# Substitutions in a minibinder against fructose-2,6-bisphosphatase

This site on fructose-2,6-bisphosphatase posed a mixed chemical problem. Exposed leucine and aromatic side chains lay among acidic residues and a lysine, so a binder had to cover nonpolar surface while accommodating charges of both signs.

Target sequence: MKKVFYMMRHGQTLFNLRRKIQGWCDSPLTDFGIEQAKAAGEYFKEIELDHLYCSTAERCSDTLEIVTDNSMPYTRLKGLKEMNFGTFEGESEDLNPDRETFETFFTKYGGESRDMCRERVVKTCHEIMEKEDHKIVLAVSHAGACLRFLEHCYDPSNLPRNAFSNCAIFKYEYEDGKFTFVEVIQRIPETK

Starting binder, 82 residues: GLSEEEKRERRRKIFREYRAEIMALLRELGRAKNESDEKKREILEQLAKYGIFDEEDFKELLEIIGNYSKILEFIMDKLMPQ

Structure prediction before any mutation:
């Protein structure tokens, strides 16, 4: 039996605007982040979601509540958190090392490697979707977490560079213990 | 002279006292990662004025001046434990 899994990035936050490293630390949604979540909510109006999840980060629960008009209960899971950047949480993105170094850099400073993040996100999403009564699920998470999950079942080089925008929605099908990527959905608010 | 632990404690004290200034220079260094070695050297010289590098440290930094990620790791390992 084929199930549907939506994984979605939270709306724009203050730290996104200020280019601050934001893993396990948090900052509020901006006004534009709220409008992004409302636009994403329009996509879900015709979809009968049966279970809702989000990261334990407040930026994710706030986004989920806006997307669903707070119409049903949801479960917060630590397994859906962004990569932990340790001592670098809240510091400028200007400090980020190069791409190869980034893979493991933060483990020396109380954070995670990308592989550690990937493993827990993948495990969490499997644990969600293996539940019998879960047919059409939405989970709100983060850019890095969404990308780590996508890499598990799809080559992200086949997507446009802007695919991981705030409130981007990644649709998957789940069947026989396997996820198949279907598409990314982006609803851009029409405000100025 | 000072033991390695005493040197580490002194660097931590300096970092606590001048955290904002040192982090500002590290941000400048990050923004300069693809700029000339001379520009990066100028920023490292400003960092050195806080007393966080001995002469051997500065020589090592100059040997890796072309690689921002190695510079960042070297400095953060001096300023923070593990």
């Amino acid at each position: 039996m084929k199930k549907v899994f939506y994984m979605m990035r939270h709306g724009q936050t203050l730290f996104n605007l200020r280019r601050k490293i934001q893993g396990w630390c948090d900052s509020p949604l901006t006004d534009f982040g709220i409008e992004q979540a409302k636009a994403a909510g329009e996509y879900f109006k015709e979809i009968e979601l049966d279970h809702l999840y989000c990261s334990t980060a407040e930026r994710c629960s706030d986004t989920l509540e806006i997307v669903t008009d707070n119409s049903m209960p949801y479960t917060r899971l630590k397994g859906l958190k962004e990569m932990n950047f340790g001592t670098f949480e809240g510091e400028s993105e200007d400090l980020n090392p190069d791409r190869e170094t980034f893979e493991t850099f933060f483990t020396k400073y109380g954070g995670e490697s990308r592989d550690m993040c990937r493993e827990r996100v993948v495990k969490t999403c499997h644990e969600i979707m293996e539940k019998e009564d879960h047919k059409i699920v939405l989970a709100v998470s983060h850019a890095g977490a969404c990308l780590r999950f996508l890499e598990h079942c799809y080559d992200p080089s086949n997507l446009p560079r802007n695919a991981f925008s705030n409130c981007a929605i990644f649709k998957y099908e789940y069947e026989d213990g396997k996820f198949t990527f279907v598409e990314v959905i982006q609803r851009i608010p029409e405000t100025k | 002279g000072l033991s390695e632990e005493e040197k580490r404690e002194r660097r931590r004290k300096i970092f606590r006292e001048y955290r904002a200034e040192i982090m500002a220079l590290l941000r400048e260094l990050g923004r300069a990662k693809n700029e000339s070695d001379e520009k990066k050297r100028e920023i490292l010289e400003q960092l050195a004025k806080y007393g966080i590098f001995d002469e051997e440290d500065f020589k090592e930094l100059l040997e890796i001046i072309g690689n921002y990620s190695k510079i960042l790791e070297f400095i953060m390992d001096k300023l923070m434990p593990q």

All structures were computer models, and all effects on binding were predicted from them rather than measured.

Initially, binder helix 1 paired Arg19 and Arg31 with target Glu91 and Asp94. Helix 4 lay across target Phe88, Leu95, Phe105 and Tyr109, with its Glu73 and Asp77 forming salt bridges to target Lys108.

## Y68F/P81G

With Y68F/P81G the modelled interface improved, and this variant became the current lead. In binder helix 4, Tyr68 had rested against target Leu95 and hydrogen-bonded to its backbone. Phe68 kept the packing, suggesting that the hydroxyl was dispensable. Loop position 81 made no lasting contact before or after. Elsewhere, binder Arg19 gained hydrogen bonds to target Thr87, and binder Met23 reached target Phe88. Neither substitution could be credited alone.

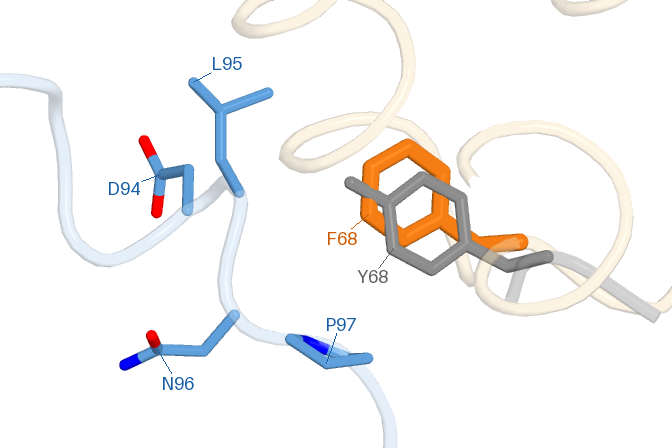
Y68F near target Leu95 and Pro97, with the old side chain gray, the new one orange and target residues blue. Each close-up shows one of several predicted models, with close polar atoms joined by dashes; some don't hold up in repeat predictions, and the text doesn't count them.

## R31A/F68S

R31A/F68S was expected to be a much weaker binder than the current lead. Binder Arg31 had formed a salt bridge with target Asp94, and binder Phe68 had covered target Leu95. The variant could not be placed reliably, plausibly because alanine offered no charge and serine little nonpolar surface.

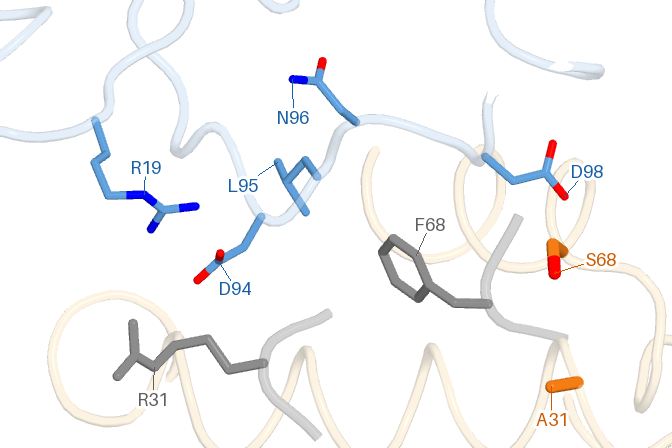
R31A/F68S beside target Asp94, Leu95 and Asn96.

## R8K/M23F

The modelled interface improved with R8K/M23F, and both helix 1 substitutions were carried forward. Binder Met23 had touched target Phe88 and Glu91; Phe23 kept both and added target Leu95. Binder Glu73 also gained a backbone hydrogen bond with target Tyr109. Position 8 had no stable contact in either form, so a broad ring spanning the nonpolar patch was the likelier explanation, though it was not tested alone.

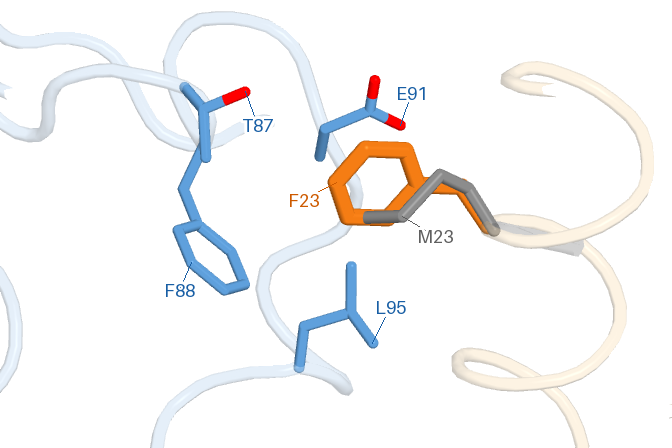
M23F among target Thr87, Phe88, Glu91 and Leu95.

## M80G

M80G made the modelled interface deteriorate sharply. Met80, in binder helix 4, had lain against target Thr87 and Tyr109, and no dependable binding arrangement emerged with glycine. Removing the whole side chain may have both cost contact and loosened the helix.

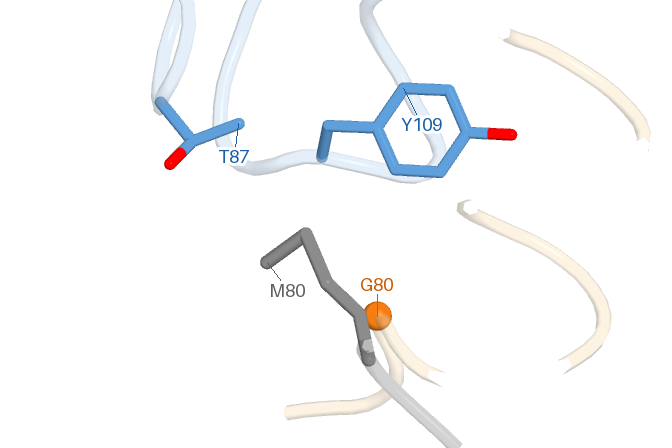
M80G overlaid on the earlier design's pose, near target Thr87 and Tyr109.

## F68R/D77G

A much weaker binder was predicted for F68R/D77G. In the current lead, Phe68 met target Leu95, while binder Asp77 formed a salt bridge with target Lys108 and a hydrogen bond with target Tyr109. The variant's placement was uncertain. A charge beside leucine, the missing carboxylate or a glycine within helix 4 could each have contributed.

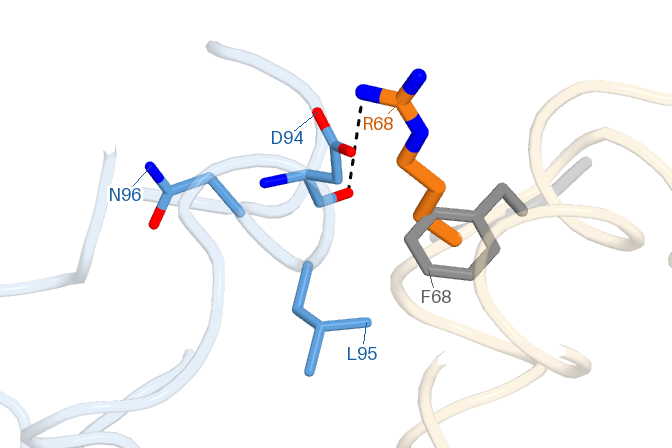
F68R near target Asp94, Leu95 and Asn96.

## N67A/F68L

With N67A/F68L the modelled interface deteriorated greatly. Binder loop residue Asn67 had only grazed target Asp98, next to the contact between binder Phe68 and target Leu95. No convincing complex was obtained. Leucine, although nonpolar, may have been a poor substitute for a flat ring, but the loop change could also have mattered.

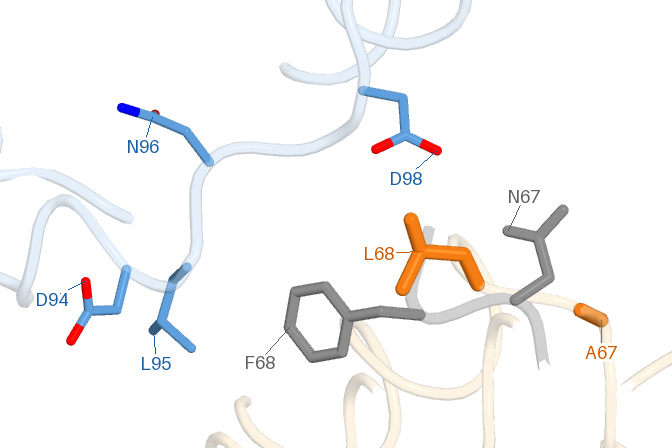
N67A/F68L near target Leu95 and Asp98.

## M80T

M80T was expected to be a stronger binder and became the current lead. Where binder Met80 had packed against target Thr87 and Tyr109, Thr80 only brushed the tyrosine. Binder Phe15 now met target Thr87, while binder Arg19 lost one hydrogen bond to that residue. These contacts did not clearly explain the gain. Taken with M80G, the result suggested that position 80 benefited from a side chain but did not need a long one.

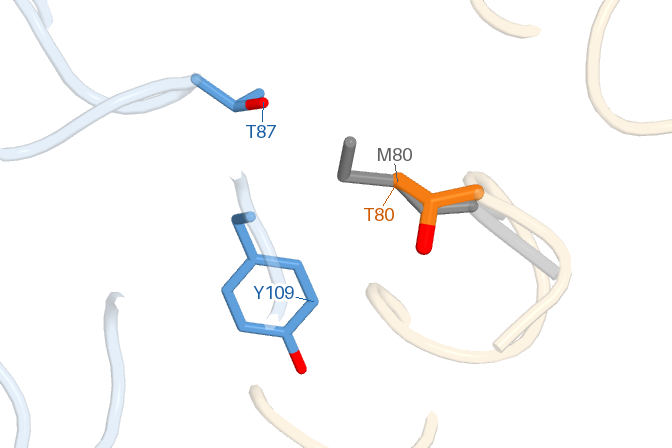
M80T beside target Thr87 and Tyr109.

## E9K/Y18A

E9K/Y18A caused a large deterioration in the modelled interface. Neither Glu9 nor Tyr18, both in binder helix 1, had steadily touched the target, so contacts did not explain why the variant lacked a reliable pose. An effect on the binder's own fold was possible.

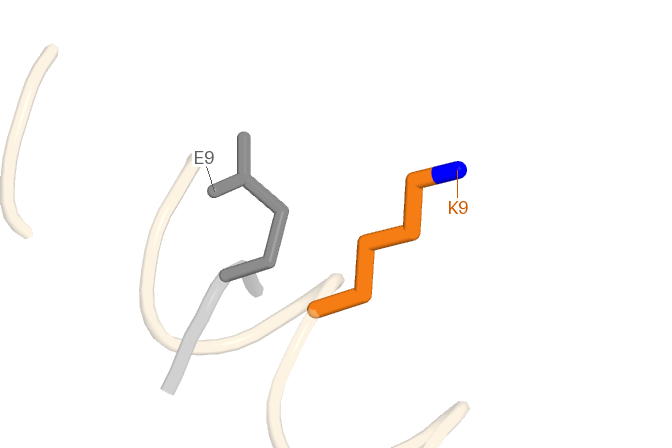
E9K overlaid on the earlier design's pose, with no target residue close enough to draw.

## R10Y/G30A

R10Y/G30A was predicted to bind far more weakly. In binder helix 1, Arg10 had no regular target partner, and Gly30 just reached target Asp94. The variant had no trustworthy placement. An added methyl group might have crowded the approach to that aspartate.

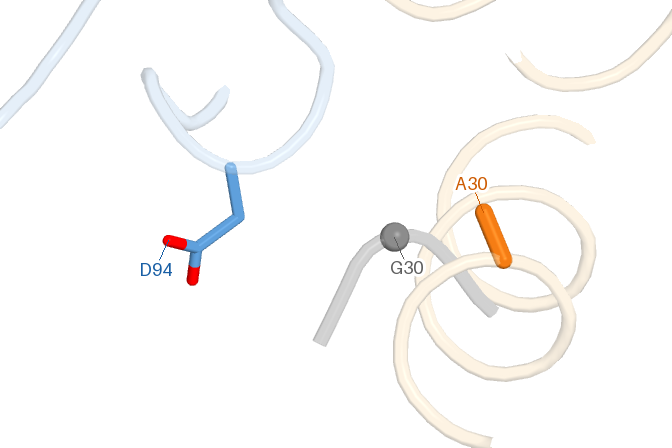
G30A superimposed on the earlier design's pose, near target Asp94.

## E9K/G30A

For E9K/G30A, the modelled interface also deteriorated severely. Binder Glu9 had lacked a steady contact and binder Gly30 had only skimmed target Asp94, yet the complex became uncertain. Each substitution had now appeared in two unfavorable pairs, but never alone, so the cause stayed unresolved.

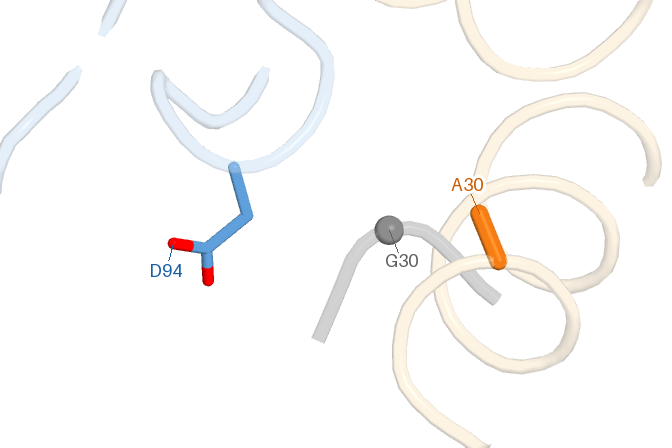
G30A and target Asp94, with the variant laid over the earlier design's pose.

## L26I/D77E

L26I/D77E was expected to be a far weaker binder. Binder Glu77 kept the salt bridge to target Lys108 but lost aspartate's hydrogen bond to target Tyr109. In binder helix 1, Ile26 lost leucine's faint contact with target Leu95. Packing shifted elsewhere, with gains at target Leu95 and Pro97 and losses at target Thr87, Ser92 and Asp94. The longer acid or the β-branched isoleucine may have altered how the helices sat.

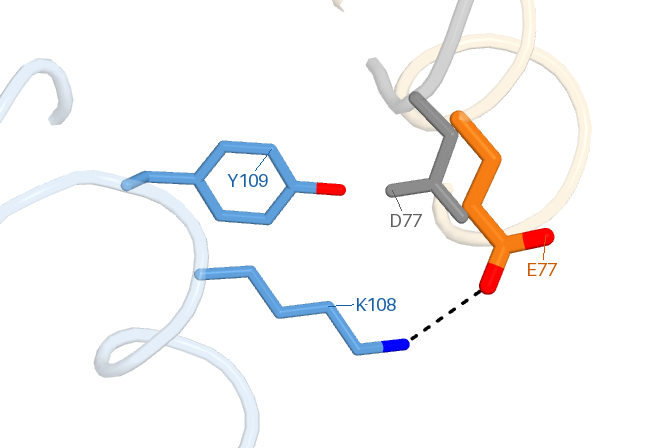
D77E beside target Lys108 and Tyr109.

## D77E/Q82V

The modelled interface deteriorated markedly with D77E/Q82V. Binder Asp77 had engaged target Lys108 and Tyr109, and the binder's terminal Gln82 had leaned on the same lysine. New contacts could not be assigned with confidence. The result again hinted that charge alone was insufficient at position 77, although valine may have shared responsibility.

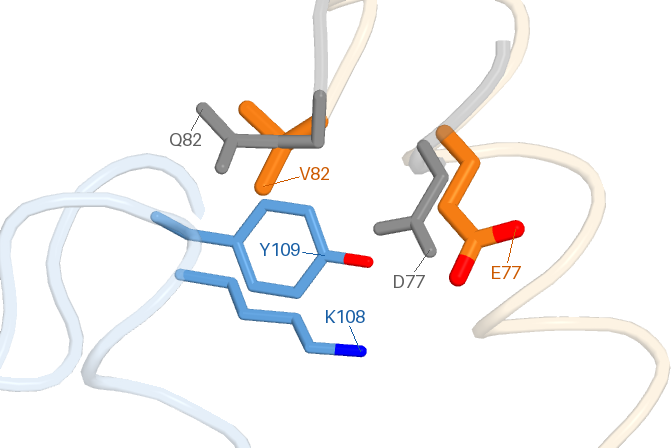
D77E/Q82V near target Lys108 and Tyr109.

## L26Y/L72I

L26Y/L72I gave a much weaker predicted binder. Leu72, in binder helix 4, had nestled among target Phe88, Leu95 and Phe105, with binder Leu26 at the edge of that patch. No reliable pose was found. Isoleucine's different branching may have spoiled the fit, or tyrosine may have been too bulky.

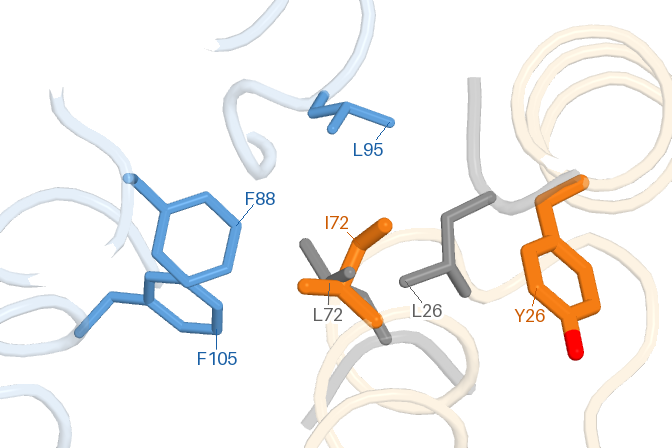
L26Y/L72I with target Phe88, Leu95 and Phe105.

## F68H/E73I

After F68H/E73I the modelled interface deteriorated steeply. Binder Phe68 had covered target Leu95, while binder Glu73 had lain against target Phe105 and Lys108, pairing with the lysine's charge. The variant's binding geometry was unresolved, perhaps because histidine was more polar and isoleucine could not form the salt bridge.

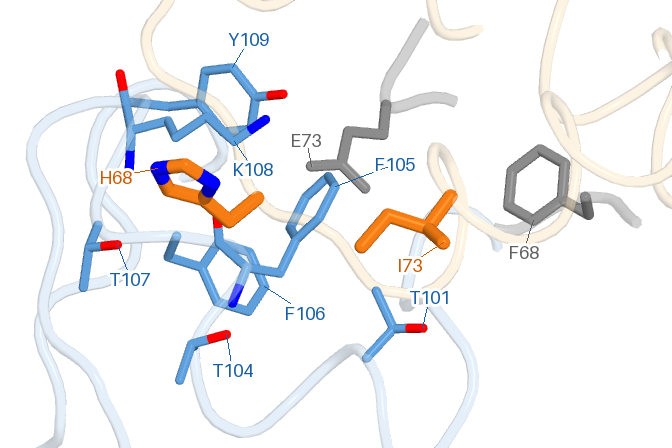
F68H/E73I overlaid on the earlier design's pose, near target Phe105, Lys108 and Tyr109.

## S36P

S36P left the modelled interface essentially unchanged and was not carried forward. Neither serine nor proline made a persistent target contact from this binder loop, which apparently tolerated the stiffer residue.

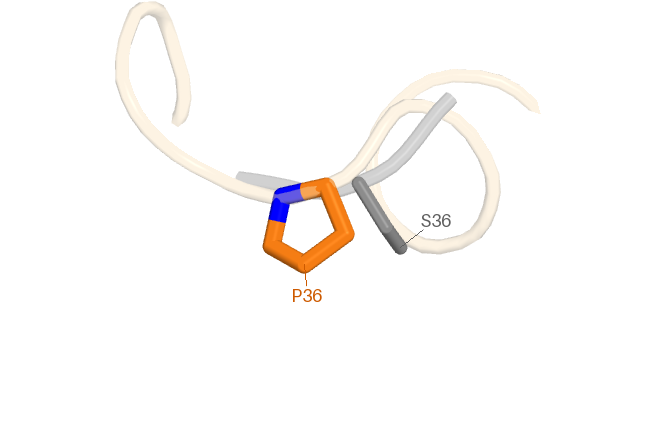
S36P, with no target residue near enough to show.

## The resulting design and the target's preferences

The best design overall carried R8K/M23F/Y68F/M80T/P81G and was expected to be a much stronger binder than the start.

Final sequence: GLSEEEKKERRRKIFREYRAEIFALLRELGRAKNESDEKKREILEQLAKYGIFDEEDFKELLEIIGNFSKILEFIMDKLTGQ

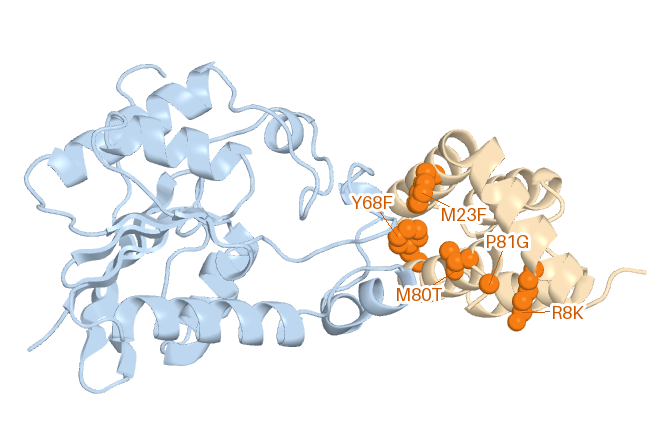
The final complex, with the target pale blue, the binder pale orange and side chains that differ from the start as orange spheres.

The predictions favored a nonpolar center, with binder Phe23, Phe68, Leu72 and Met76 covering target Phe88, Leu95, Phe105 and Tyr109. Complementary polar groups surrounded it. Binder Arg19 paired with target Glu91, binder Arg27 and Arg31 with target Asp94, and binder Glu73 and Asp77 with target Lys108. Binder Ser69 hydrogen-bonded to target Asp98, and binder Asp77 to target Tyr109.

At binder position 80, the models preferred threonine to methionine and strongly disfavored glycine. Other warnings came only from paired substitutions and were less certain. They argued against replacing binder Phe68 with polar or nonaromatic residues, removing the surrounding charges, lengthening the acid at position 77, reshaping the leucines at 26 and 72, or enlarging Gly30. Even binder positions without steady target contacts were not always safe to change.